Designing a minibinder against a phage tail assembly chaperone

A tryptophan on a strand offers its broad aromatic ring to a binder, with polar and acidic residues nearby. This site belongs to the target, a phage tail assembly chaperone from the Pseudomonas syringae group. All structures and changes in binding described here are computed predictions, not measurements.

Target sequence: MKTQKGHWYAHIQTARVVWIFTQADLPEFNENDIEVIDVTSLAPRPQVGWVVIDGVLEPPPDQSVVELAAVERVWRDGQLTATQWLTGRHRDEIDLGDVLTLTADQYVELLTFRKALRDWPQGAQFPYATHRPSPPDWMAAQAL

Starting binder, 64 residues: QELFTDPKKLVEAFEGYIKKVSSLEEFQRLFLEAMAFARKRGLIKEERSLSKIYIEELKEWRKR

Structure prediction before any mutation:
């Protein structure tokens, strides 16, 4: 494919702009070797680091938001890991016919909290820690 | 730490550095730094040469 004078082109890789080039840089290219979008008419002009979302070029997410999201995923995973034994104990107690340590209401609250944890990254308020799912009040007494 | 300092050796330095990169992302970042050095100084022949090397080397990365 031959490039045109006065045109701007974006090399796209893994849905990201990796290079912006002109005819002076590449007079022609093989479309099978690189994915290219003509960005001449786009305003503002795309830059390296922009992303393709549903066929549209957009600026990348703010880097501080990306870092917050990583922290929140680690926190969420830790909470799921730390509370898994409670579901296991309750299930074992039911299966054995033992006296249940958690009430039925407490067990529902546990499962509800763990579901909120799994869903945390999809929430509209993610990744802002002030909006984390809150554990049931009784759960602090179980930490020992 | 400036990777590129001598305009006369820009393309040679780039070719040397790309042999040491361990990822496609590192390779592309190195290319952009070399291109920025050339563009800032109006090194048009070097821009064309760097672009050609980039495309040829990128073909090898895509075969992996």
């Amino acid at each position: 494919m031959k490039t045109q004078k006065g045109h701007w082109y974006a090399h796209i890789q893994t849905a990201r702009v990796v290079w912006i080039f002109t005819q002076a840089d590449l007079p022609e290219f093989n479309e099978n070797d690189i994915e290219v979008i003509d960005v001449t008419s786009l305003a503002p002009r795309p830059q390296v680091g922009w992303v393709v979302i549903d066929g549209v070029l957009e600026p990348p997410p703010d880097q501080s938001v990306v870092e917050l999201a990583a922290v929140e995923r680690v926190w969420r995973d830790g909470q799921l890991t730390a509370t898994q034994w409670l579901t296991g104990r309750h299930r074992d107690e039911i299966d054995l016919g033992d006296v249940l340590t958690l009430t039925a209401d407490q067990y529902v609250e546990l499962l509800t909290f763990r579901k909120a944890l799994r869903d945390w990254p999809q929430g509209a308020q993610f990744p802002y820690a002030t909006h984390r799912p809150s554990p049931p009040d009784w759960m602090a007494a179980q930490a020992l | 730490q400036e990777l590129f300092t001598d305009p006369k050796k820009l393309v040679e330095a780039f070719e040397g550095y790309i042999k040491k990169v361990s990822s496609l992302e590192e390779f592309q970042r190195l290319f952009l730094e070399a291109m920025a050095f050339a563009r800032k100084r109006g090194l048009i022949k070097e821009e064309r040469s760097l672009s050609k090397i980039y495309i040829e080397e990128l073909k090898e990365w895509r075969k992996r």

The binder meets the target with its second and third helices. Binder F31, L32, S51 and Y54 surround the tryptophan, target W19, while binder R39, K59 and R62 reach the target's loop aspartates, D25 and D33. Each design is made from the best one so far, called the working design, and compared with it.

Are L24Y and R62H together predicted to raise, lower or preserve binding?

Result: They lower it greatly. Binder L24 on helix 2 rests against target Q13, and binder R62 on helix 3 hydrogen bonds to the backbone of target D33. The variant cannot be placed reliably, so its contacts are unknown. Histidine may lack arginine's reach, but either replacement could be responsible.

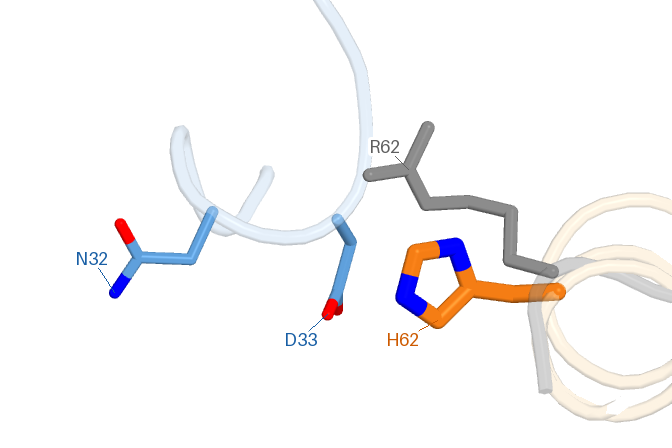
R62H is overlaid on the earlier pose near target N32 and D33, with the old side chain gray, the new one orange and target residues blue. Each close-up shows one of several predicted models, with close polar atoms joined by dashes; the text follows the consensus of the predictions, so the two can differ.

If the binder carried L3I and E15K, would its predicted binding get stronger?

Result: Yes, it would get stronger, and both replacements enter the working design. Binder position 3 lies in a loop and position 15 on helix 1. Neither keeps a steady contact with the target before or after, so the contacts do not explain the gain.

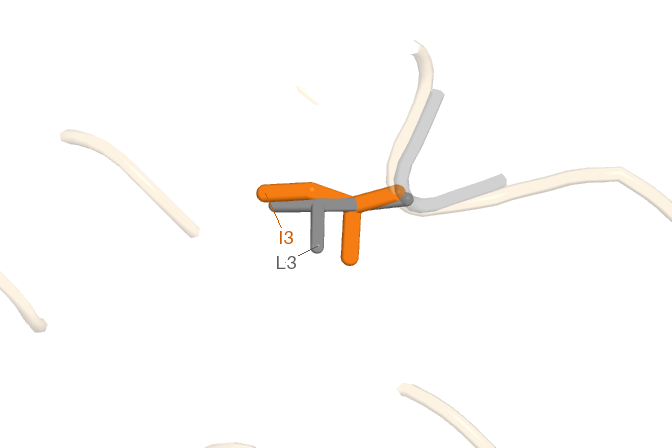
L3I is shown with no target residue close enough to draw.

Do K59H and R62Y bring about stronger predicted binding than that of the working design?

Result: No, it weakens sharply. On helix 3, binder K59 forms a salt bridge with target D33, while binder R62 lies against that aspartate and bonds to its backbone. No dependable pose emerges for the variant. Removing two positive charges beside an acidic residue is a plausible cause.

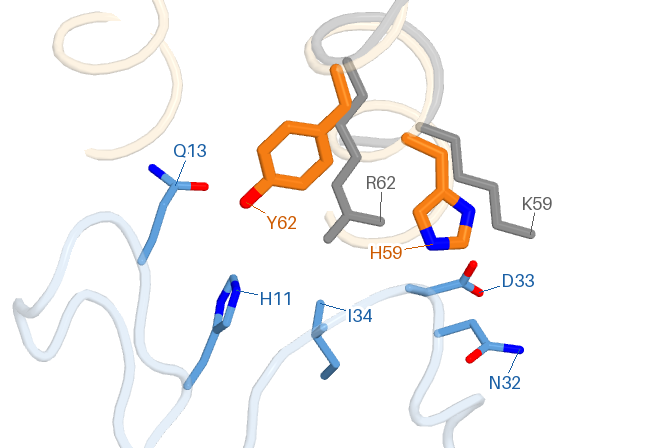
R62Y and K59H are overlaid on the earlier pose near target H11, Q13, N32, D33 and I34.

If we swap in L32Y and E47N, is the binder expected to hold the target any differently?

Result: Yes, it loses much of its hold. Binder L32 on helix 2 touches target W19 and V48, whereas tyrosine keeps only V48. On helix 3, binder N47 removes a negative charge near target D25 but scarcely reaches it. Binder S51 gains a hydrogen bond to the D25 backbone, and binder L24 leaves target Q13. The lost packing may outweigh any relief from repulsion.

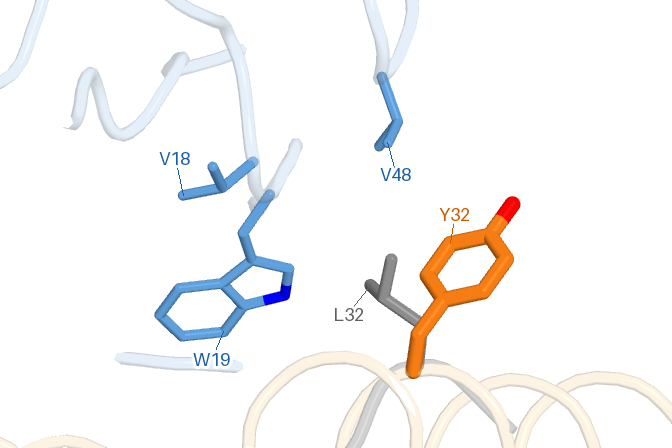
L32Y is shown with target V18, W19 and V48.

Up, down or flat: where does predicted binding go after E57Q?

Result: Down, by a lot. Binder E57 on helix 3 has no steady target contact, yet its neutral counterpart leaves the binder without a reliable placement. The contacts offer no explanation.

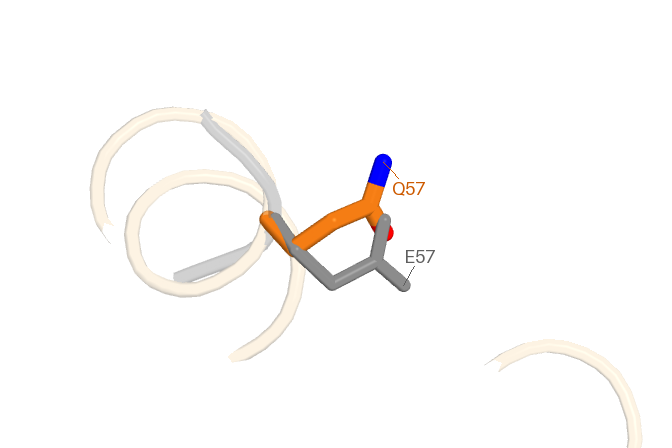
E57Q is overlaid on the earlier pose, with no target residue near enough to draw.

In which direction do R39K and S49A push modelled binding?

Result: Upward, and both are carried forward. Lysine at binder position 39 on helix 2 keeps the arginine's salt bridge with target D25. Binder position 49 on helix 3 has no steady target contact in either form, but binder S51 gains a hydrogen bond to the D25 backbone. Alanine favors helices and might steady this stretch, though neither replacement can be credited alone.

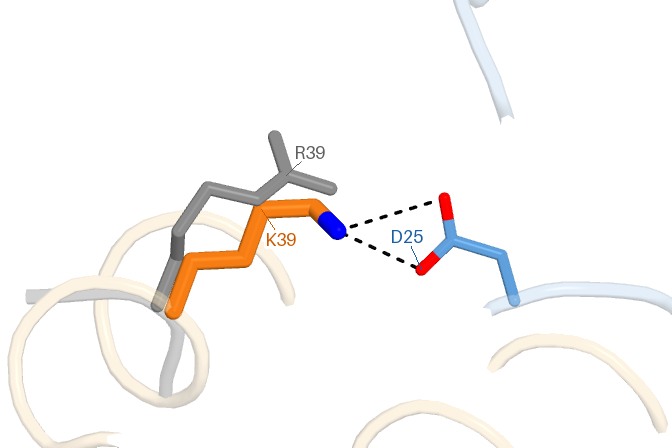
R39K is shown with target D25.

Would L32M with K59M raise, lower or preserve computed binding?

Result: The pair lowers it steeply. Binder L32 spans target W19 and V48, and binder K59 both touches and pairs with target D33. The variant's pose is too uncertain to read. Methionine cannot form the lysine's salt bridge, which may account for part of the loss.

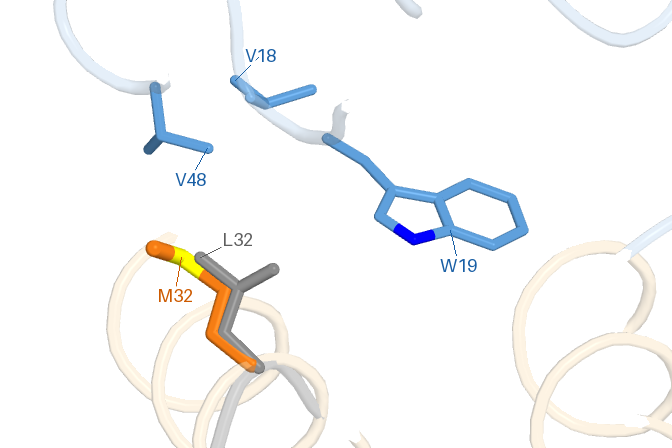
L32M is overlaid on the earlier pose near target V18, W19 and V48.

If the binder carried L58K, would it be expected to bind more strongly?

Result: No, binding would weaken greatly instead. Binder L58 on helix 3 only grazes target H11, Q13 and I34, and with lysine there the binder finds no convincing position. Perhaps a charge is costly in that spot, or the leucine supports the binder's own fold.

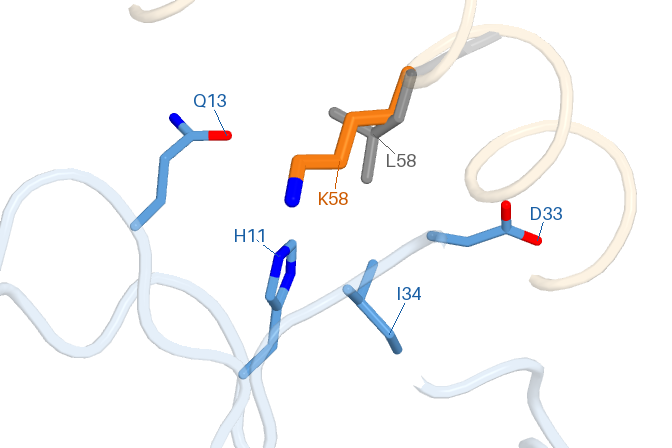
L58K is overlaid on the earlier pose near target H11, Q13, D33 and I34.

Do L32F and R62Y give stronger modelled binding than the working design has?

Result: No, it becomes far weaker. Binder F32 keeps target W19 but trades V48 for H131. Binder R62 has a salt bridge with target D33 and bonds to the backbone of N32 and D33; tyrosine instead bonds to target H11 and Q13. The binder shifts, and its Q28 leaves target V18, its S51 leaves W19 and its Y54 loses a hydrogen bond to H11. The new contacts seem a poor exchange for the established ones.

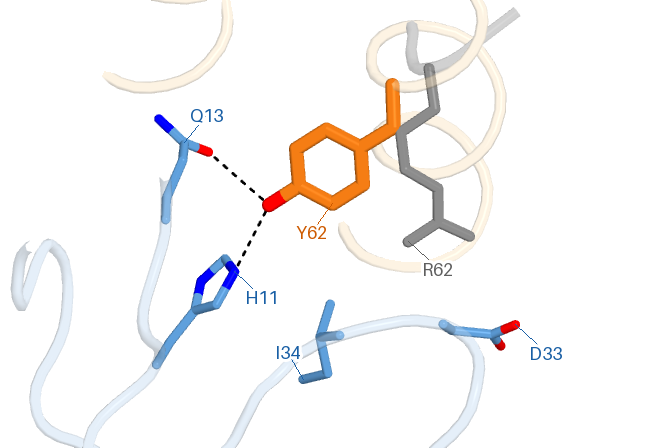
R62Y is shown near target H11, Q13, D33 and I34, with the old binder laid onto the new pose.

If we swap in F31Y, does the predicted hold on the target change?

Result: Yes, it slips badly. Binder F31 on helix 2 lies against target W19, and the tyrosine variant has no trustworthy pose. The only addition is a hydroxyl, which suggests that this spot has little tolerance for extra length or polarity.

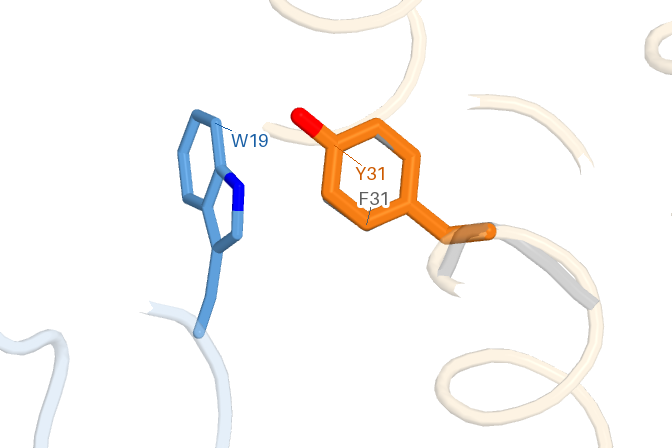
F31Y is overlaid on the earlier pose beside target W19.

Is computed binding up, down or flat after L24F and F31R?

Result: Far down. Binder L24 only brushes target Q13 in the working design, while binder F31 presses on target W19. New contacts cannot be assigned with confidence. A charged side chain probably suits the tryptophan less well here than a nonpolar ring, in line with F31Y, though L24F may contribute.

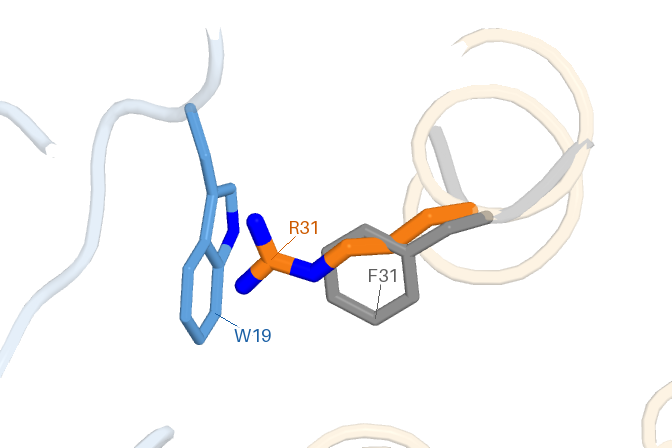
F31R is overlaid on the earlier pose beside target W19.

Which way does L32A push predicted binding?

Result: Sharply downward. Leucine reaches target W19 and V48, but alanine merely skims V18 and V48. Binder M35 and I55 now touch W19, and binder Q28 settles against target Q13. However, binder S51 loses its bond to the target D25 backbone, and binder K59 its salt bridge with target D33. This single replacement suggests that leucine's bulk helps seat the wider interface.

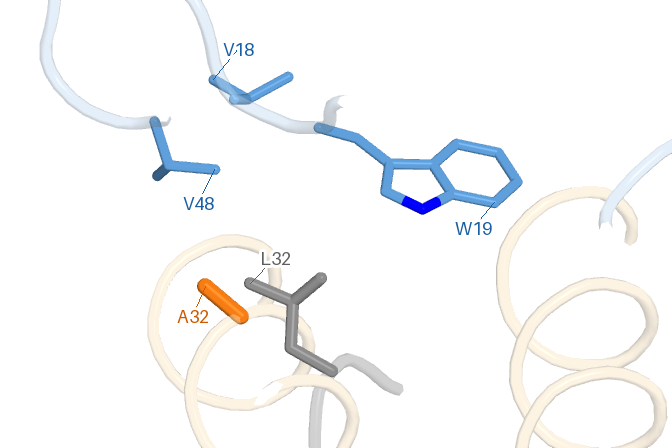
L32A is shown with target V18, W19 and V48.

Are F31I and L32S expected to raise, lower or preserve binding?

Result: They lower it severely. Both original binder residues touch target W19, L32 also touches target V48, and the variant yields no reliable arrangement. A smaller branched side chain beside a short polar one probably covers this hydrophobic patch poorly.

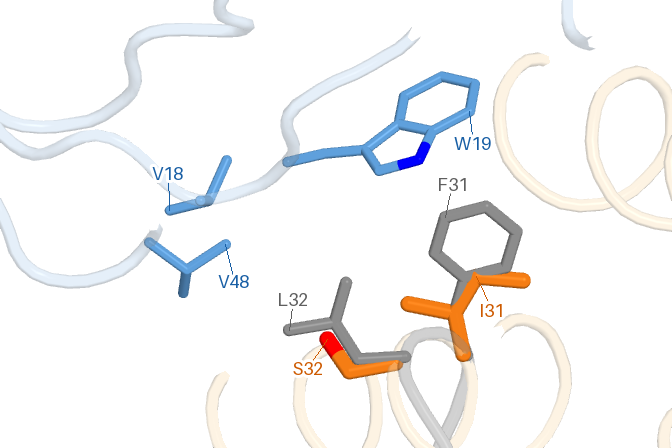
L32S and F31I are overlaid on the earlier pose near target V18, W19 and V48.

If the binder carried L32M and R62Y, would modelled binding get stronger?

Result: No, it would weaken. Binder M32 keeps target W19 but loses V48, and binder Y62 gives up target N32 and D33 to bond with and rest against Q13. The drop is smaller than with L32F and R62Y, so alongside this tyrosine, flexible methionine appears easier to accommodate than phenylalanine.

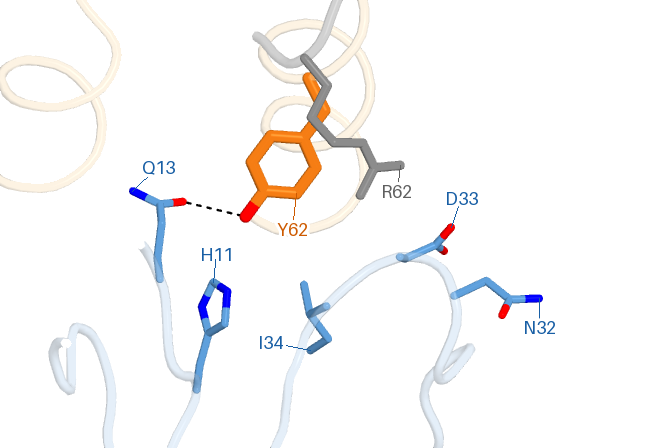
R62Y is shown with target H11, Q13, N32, D33 and I34.

Does E47R bring about stronger predicted binding than that of the working design?

Result: Yes, stronger binding is predicted, and the replacement is kept. Binder E47 on helix 3 puts a negative charge near target D25, whereas arginine forms a salt bridge with it. Binder K39 loses its own bridge to D25, and binder I55 gains contact with target D33. Turning repulsion into attraction is the likely benefit.

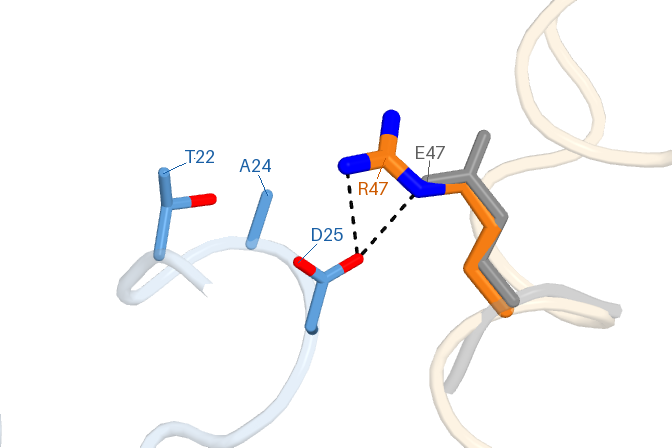
E47R is shown with target T22, A24 and D25.

If we swap in S51R and L58N, does the modelled binder hold on any differently?

Result: Yes, it holds far less well. On helix 3, binder S51 touches target W19 and bonds to the D25 backbone, while binder L58 lightly meets target H11, Q13 and I34. The variant has no dependable placement. Arginine may crowd the serine's niche, but losing the leucine could also matter, as L58K suggests.

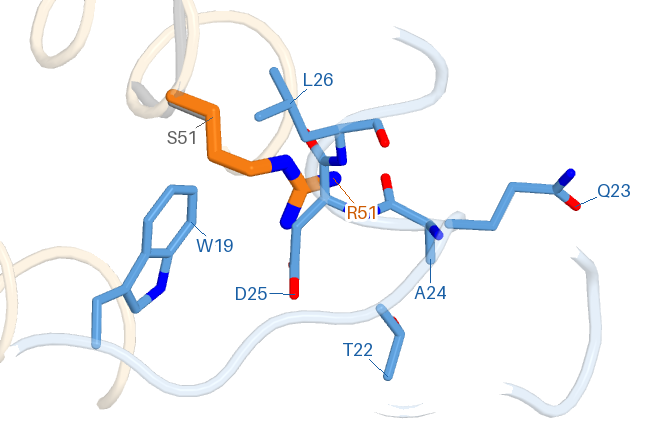
S51R is overlaid on the earlier pose near target W19, T22, Q23, A24, D25 and L26.

The best design overall carries L3I, E15K, R39K, E47R and S49A. It is predicted to bind far better than the start, and its interface is modelled with confidence.

Final sequence: QEIFTDPKKLVEAFKGYIKKVSSLEEFQRLFLEAMAFAKKRGLIKERRALSKIYIEELKEWRKR

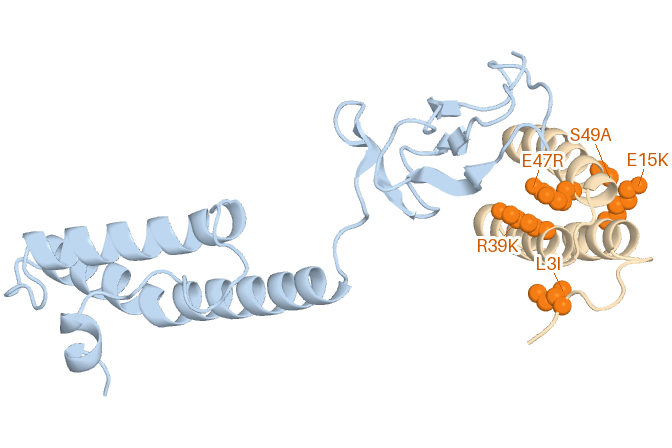
The whole final complex is shown with the target pale blue, the binder pale orange and side chains that differ from the start as orange spheres.

The predictions favor a closely fitted cover for target W19. The binder supplies phenylalanine at 31, leucine at 32 reaching on to target V48, a small serine at 51 bonding to the target D25 backbone, and tyrosine at 54 bonding to target H11. Around these, binder Q28 meets target Q13 and V18, M35 meets target D25, R48 the target A24 backbone, and I55 target L26, D33 and I34. Alternatives to those four and to Y54 are untested.

At the acidic loops, the predictions favor positive binder side chains: arginine at 47 for target D25, and lysine at 59 with arginine at 62 for target D33. They argue most directly against adding a hydroxyl to binder F31, shrinking L32 to alanine, putting lysine at 58 or turning E57 into glutamine, although those last two positions make little or no target contact. Aromatic replacements at binder 32 or 62 and loss of the lysine at 59 are also disfavored, on evidence that comes only from paired replacements.